Biochemist: The target is the XRE-family HTH domain of a DNA-binding transcriptional regulator from Micrococcaceae.

Its sequence is: MGRAVDAASLGRSIADARKEAAITQQDLAVKLGVTRGTIVRLEAGGAVSVVVAMQAIRAVGRDVALVPRFSKLEVRP

The starting antibody Fv, numbered sequentially along each chain, is: VH: QVQLQQWGAGLLKPSETLSLTCAVYGGSLKGHPGSWIRQPPGKGLEWIGEIDQSGSTLYNPSLKSRVTMSVDTSKNQFSLKVSSVTAADTAVYFCARALEGSRALGVWGKGTTVTVSS VL: QSVLTQPPSASGTPGQRVSISCSGSSSNIGVANVWWYQQLPGTAPKLLIFMDNIRPSGVPDRFSGSKSGTSASLAISGLRSEDEADYYCAAIESSTGSTVFGTGTKVTVL

Structural biologist: All structures and binding effects here are model predictions, so experiments might show something different.

Biochemist: The first round swaps L:N33I in CDR-L1 of the light chain. What happens?

Structural biologist: It is predicted to be tolerated, with no gain, so the starting design stays. The asparagine side chain hydrogen-bonds to target Q55 and the backbone of K31 and L32. Isoleucine cannot, but it keeps the backbone-to-backbone bond with K31 and packs against L32 and G33. Some contacts from H:G101 and L:M51 also disappear. The asparagine's polar bonds appear dispensable.

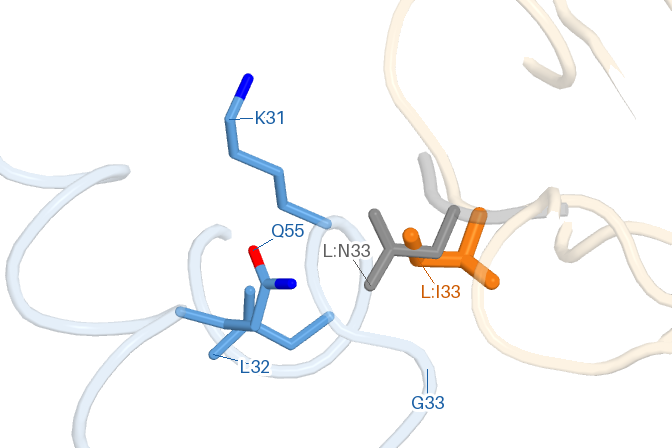
L:N33I beside target K31, L32, G33 and Q55, with the old side chain gray, the new one orange and target residues blue. Dashes in these pictures mark polar contacts in a single prediction; the description keeps to bonds found in a majority of the models.

Biochemist: What about L:M51N, in CDR-L2?

Structural biologist: Predicted affinity is lower. Methionine lies against target L32, V52 and Q55, a largely hydrophobic helical patch. The variant cannot be placed reliably, so I can only infer that a shorter, polar side chain suits that patch less well.

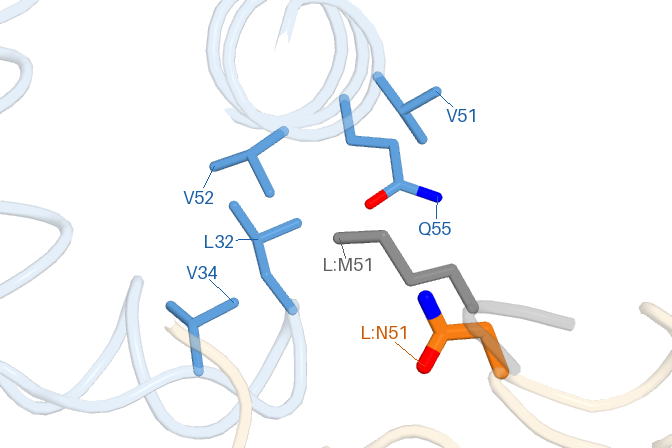
L:M51N with target L32, V34, V51, V52 and Q55.

Biochemist: And H:G31N, in the heavy chain's CDR-H1?

Structural biologist: That swap is predicted to be advantageous and gives the best design so far. Glycine has no consistent contact with the target, whereas asparagine just reaches target R41. A polar group near that arginine may help, but so faint a contact hardly explains the gain.

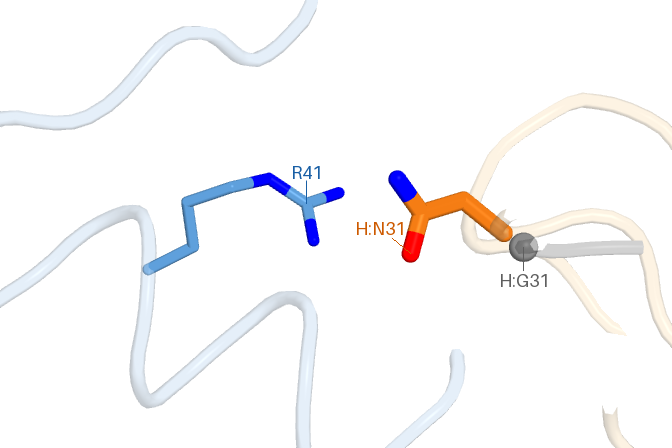
H:G31N with target R41.

Biochemist: With H:N31 carried forward, what does L:N33T do?

Structural biologist: It is expected to enhance affinity, and it is kept too. Threonine preserves the backbone bond with target K31 and the packing against L32. The asparagine's side-chain bond to the K31 backbone goes, as does the contact between H:P33 and target T35. No new contact accounts for the improvement; perhaps a compact, branched side chain supports the loop's shape.

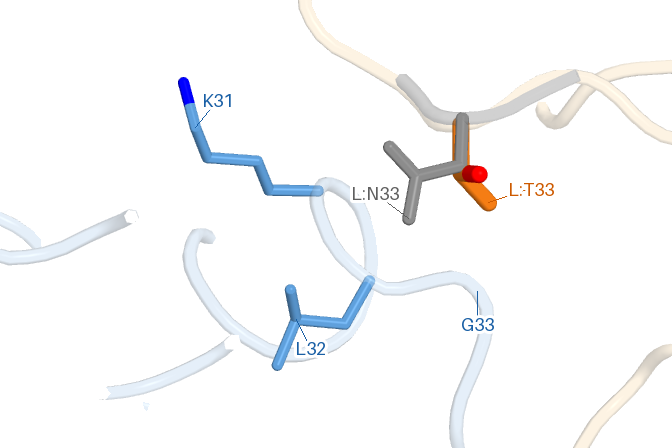
L:N33T with target K31, L32 and G33.

Biochemist: How does H:G101L fare in CDR-H3?

Structural biologist: Predicted affinity is much lower than for the best design so far. Glycine uses its backbone to hydrogen-bond with target T35 and T38. Leucine keeps the T38 bond and adds packing against T38, R41 and V48, but loses the bonds to T35. The likely lesson is that close backbone approach matters more here than added hydrophobic surface.

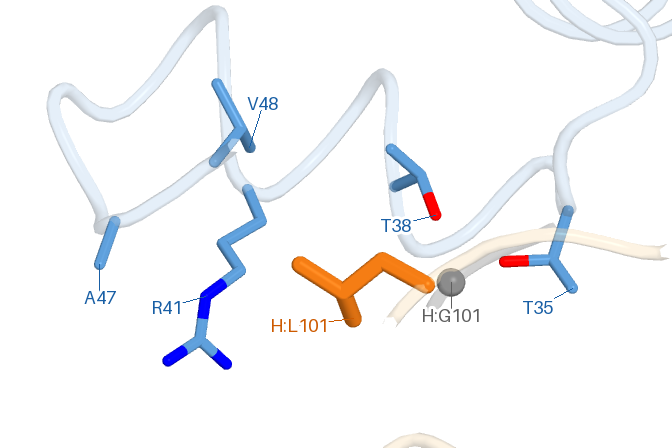
H:G101L with target T35, T38, R41, A47 and V48.

Biochemist: This round combines H:R103P in CDR-H3 with L:T33S. What is the result?

Structural biologist: Together they are predicted to be severely damaging. H:R103 pairs its backbone with target G33 and rests against V34, while L:T33 engages target K31 and L32. The variant has no dependable pose. Proline lacks an amide hydrogen and restricts the backbone, and serine removes a methyl group, so either could hurt. This round cannot separate them.

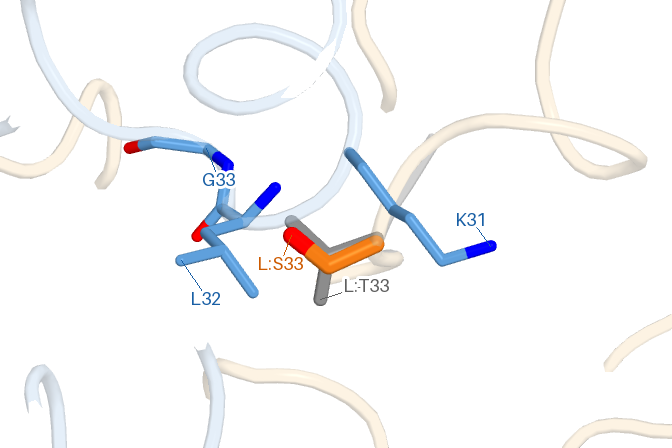
L:T33S, with the variant laid onto the earlier design's pose, beside target K31, L32 and G33.

Biochemist: What if H:R103W is the only swap?

Structural biologist: It is expected to reduce affinity, so arginine stays. Tryptophan retains the backbone bond with target G33 and the packing against V34, and adds a hydrogen bond to the V34 backbone and contact with T35. Those contacts do not explain the loss. Arginine's charge or flexibility may contribute something that a rigid ring cannot.

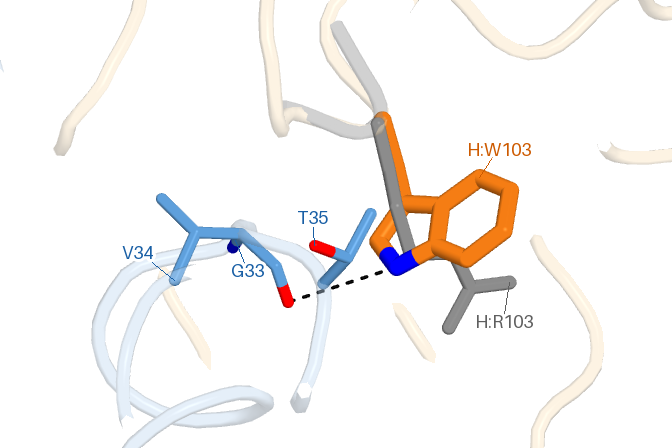
H:R103W with target G33, V34 and T35.

Biochemist: Back in CDR-L2, what comes of L:M51G?

Structural biologist: This swap is predicted to be damaging. With no side chain, the position stops making steady contact with the target, giving up L32, V52 and Q55. Since asparagine also falls short, methionine's long, nonpolar reach seems to be what this patch favors.

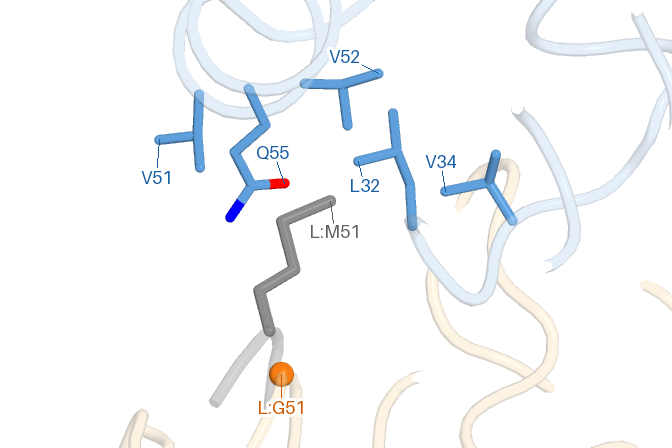
L:M51G with target L32, V34, V51, V52 and Q55.

Biochemist: How does H:G101A compare with the best design so far?

Structural biologist: Its predicted affinity is far lower. The bound arrangement becomes too uncertain to say what remains of glycine's bonds to target T35 and T38. Alanine adds only a methyl group, which suggests either very little room or a backbone conformation that glycine adopts more easily.

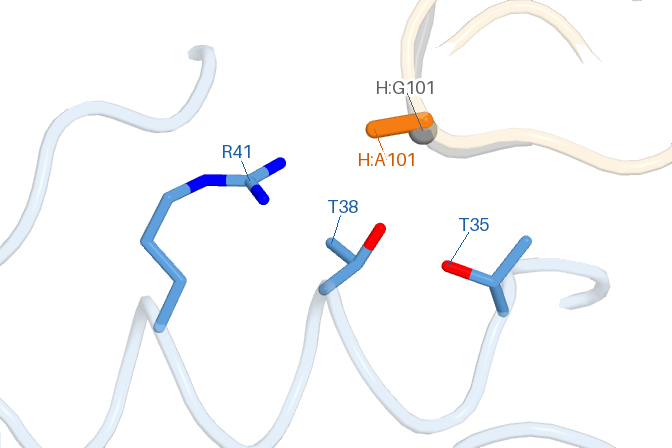
H:G101A with target T35, T38 and R41.

Biochemist: And L:A32F, in CDR-L1?

Structural biologist: It is expected to reduce affinity sharply. Alanine sits against V30 on a target helix, and the phenylalanine variant yields no trustworthy placement. Both side chains are nonpolar, so size is the probable difficulty: a ring may not fit where a methyl group does.

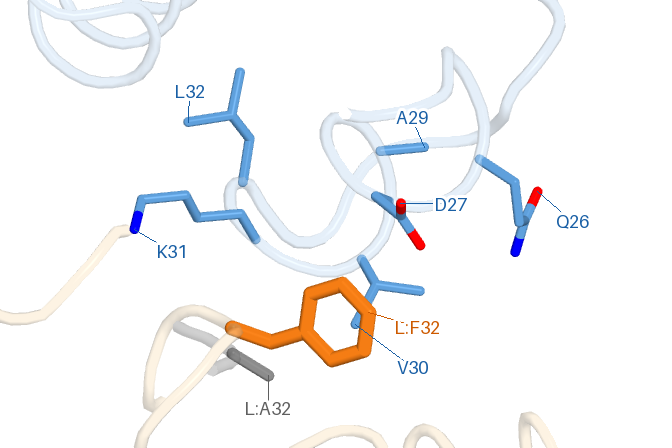
L:A32F, laid onto the earlier design's pose, with target Q26, D27, A29, V30, K31 and L32.

Biochemist: What happens when H:R103Q and L:A32Y come together?

Structural biologist: The pair is predicted to be very damaging. With the pose unresolved, I cannot tell what becomes of the arginine's contacts with target G33 and V34, or the alanine's with V30. Tyrosine may pose the same size problem as phenylalanine, but glutamine also removes a charge, and neither swap can be blamed alone.

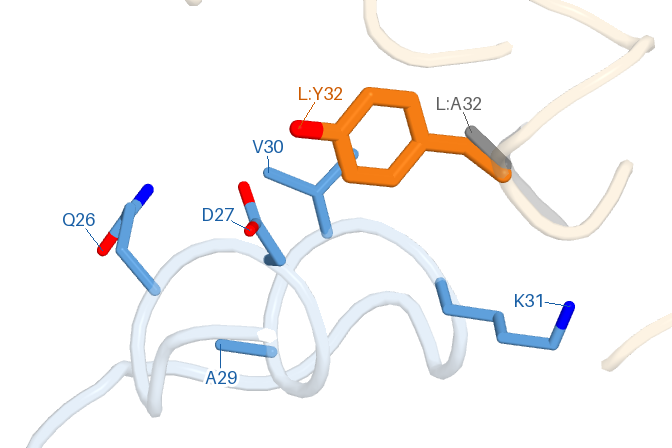
L:A32Y, with the variant laid onto the earlier design's pose, beside target Q26, D27, A29, V30 and K31.

Biochemist: Returning to CDR-H1, what does H:N31S do?

Structural biologist: Predicted affinity is about the same, and asparagine stays. Serine gives up the glancing contact with target R41 and forms no steady replacement. That suggests the contact contributes little in this design.

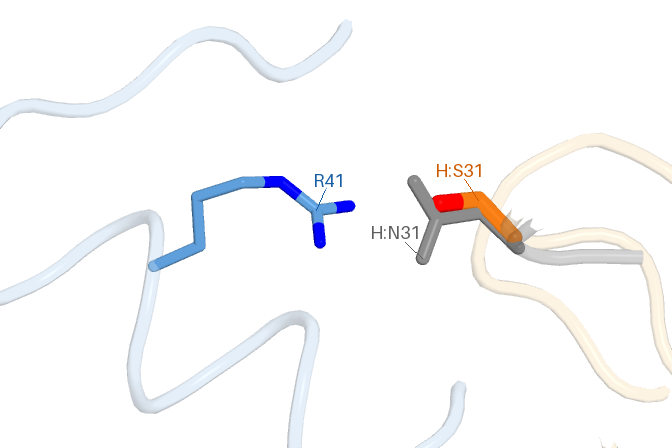
H:N31S with target R41.

Biochemist: And H:N31E at the same position?

Structural biologist: It is also predicted to be tolerated, leaving the best design so far unchanged. Glutamate forms a salt bridge with target R41, which asparagine only brushes. An exposed charge pair often gains little because both partners must shed water, and that may be the case here.

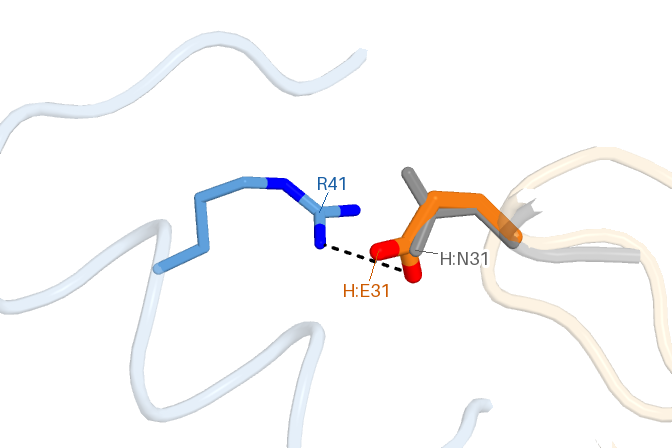
H:N31E with target R41.

Biochemist: What is the outcome for H:G101S?

Structural biologist: Predicted affinity is lower, though the drop is smaller than with alanine or leucine. Serine hydrogen-bonds to target R41, but glycine's backbone bonds to T35 and T38 are gone. Other contacts shift too: H:N31 bonds to target R41, H:R103 meets T35, and L:M51 trades L32 for V51. The new polar contacts may partly compensate, but every side chain tried here seems to disturb an arrangement that suits glycine.

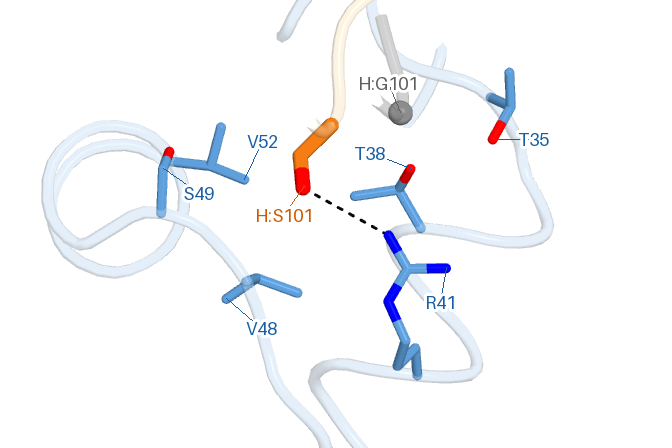
H:G101S with target T35, T38, R41, V48, S49 and V52.

Biochemist: This round pairs H:S102M in CDR-H3 with L:G97T in CDR-L3. How does it go?

Structural biologist: The combination is expected to enhance affinity, and both swaps join the best design so far. Serine's hydrogen bond to the target G33 backbone gives way to light methionine contacts with G33, V34, T35, S49 and V52. L:T97 grazes target Q26 and V30, where glycine has no steady contact. Elsewhere, H:N31 gains a hydrogen bond to target R41, and H:R103 packs against G33 while L:W35 stops doing so. The surfaces may fit together better overall, but neither swap can take the credit separately.

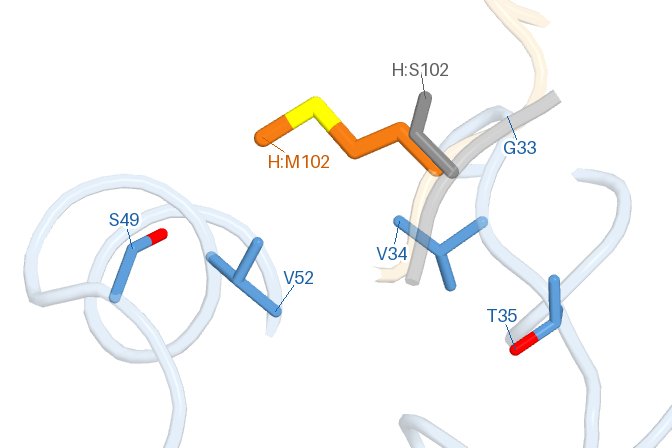
H:S102M with target G33, V34, T35, S49 and V52.

Biochemist: On that new background, what does H:R103W do?

Structural biologist: Again it is predicted to be damaging. Both residues pair their backbone with target G33 and pack against G33 and V34, and tryptophan adds a bond to the V34 backbone. The contacts still offer no explanation, but the preference for arginine holds in both backgrounds.

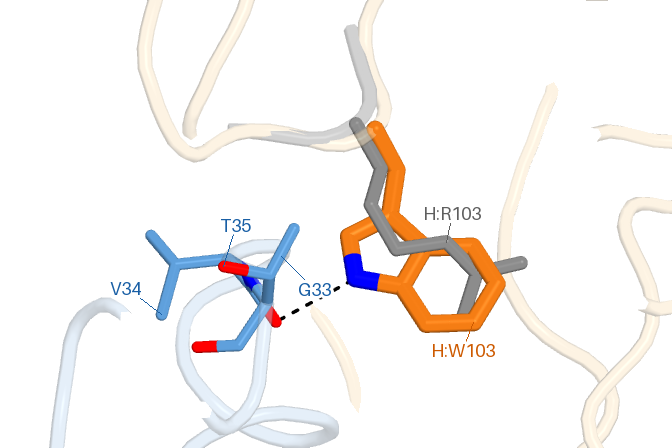
H:R103W with target G33, V34 and T35.

Biochemist: What about H:P33D, in CDR-H1?

Structural biologist: That swap is expected to reduce affinity. In the best design so far, proline rests against target T35. Aspartate scarcely reaches it, and the bond from H:N31 to target R41 is lost. Proline plausibly supplies both a small nonpolar surface and a stiffness that positions the loop.

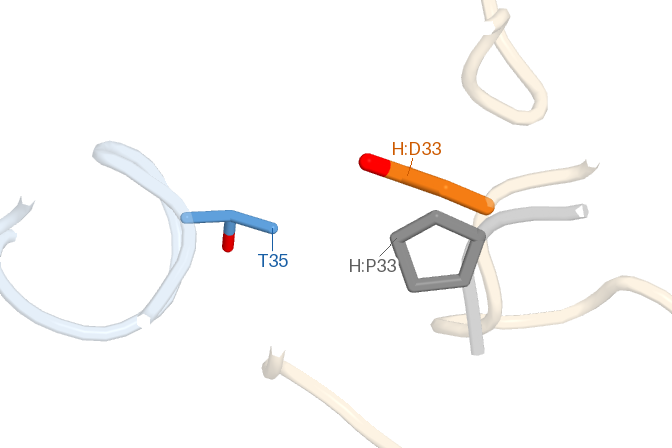
H:P33D with target T35.

Biochemist: And L:N53E, in CDR-L2?

Structural biologist: Predicted affinity is essentially unchanged, so the swap is not carried forward. Neither asparagine nor glutamate makes lasting contact with the target, which probably explains why the added charge matters so little.

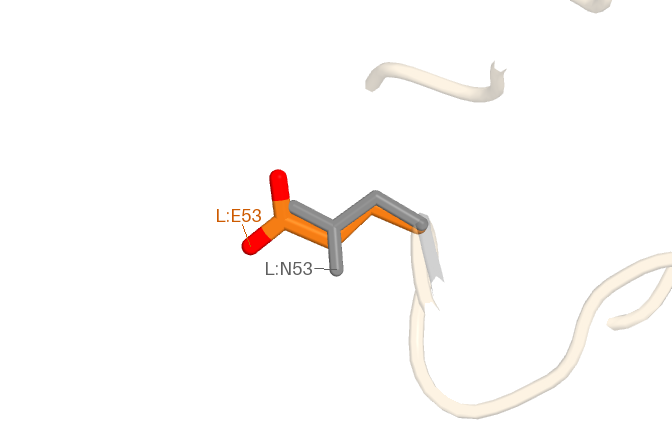
L:N53E, with no target residue close enough to be drawn.

Biochemist: Which design comes out best overall?

Structural biologist: The one carrying H:G31N, H:S102M, L:N33T and L:G97T. Its predicted affinity is much higher than the starting design's, with moderate confidence in the modelled interface.

Its sequence is: VH: QVQLQQWGAGLLKPSETLSLTCAVYGGSLKNHPGSWIRQPPGKGLEWIGEIDQSGSTLYNPSLKSRVTMSVDTSKNQFSLKVSSVTAADTAVYFCARALEGMRALGVWGKGTTVTVSS VL: QSVLTQPPSASGTPGQRVSISCSGSSSNIGVATVWWYQQLPGTAPKLLIFMDNIRPSGVPDRFSGSKSGTSASLAISGLRSEDEADYYCAAIESSTTSTVFGTGTKVTVL

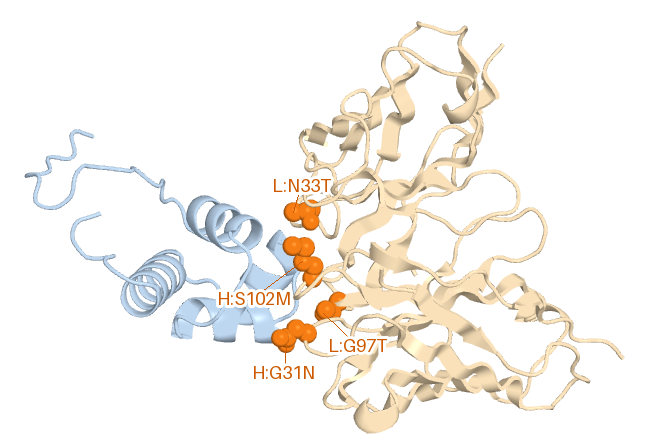
The whole final complex, with the target pale blue, the binder pale orange and side chains that differ from the start as orange spheres.

Biochemist: So what does this target want from a binder?

Structural biologist: The predictions favor close backbone pairing along the target stretch from K31 to T35. L:T33 pairs with K31, H:R103 with G33, and H:G101 with T35 while also bonding to T38. That arrangement does best with glycine at H:101, arginine at H:103 and threonine at L:33.

Around it, they favor nonpolar side chains of suitable size: small L:A32 alongside L:I92 against target V30, long L:M51 against L32 and Q55, and H:P33 against T35. Near target R41, asparagine, serine and glutamate serve about equally at H:31. H:M102 and L:T97 are favored as a pair, although their own contacts are light.

They argue against adding a side chain at H:101, an aromatic ring at L:32, tryptophan at H:103, aspartate at H:33, and asparagine or glycine at L:51. Extra contacts alone are a poor guide, since a new salt bridge or a larger packing surface can leave predicted affinity unchanged or lower.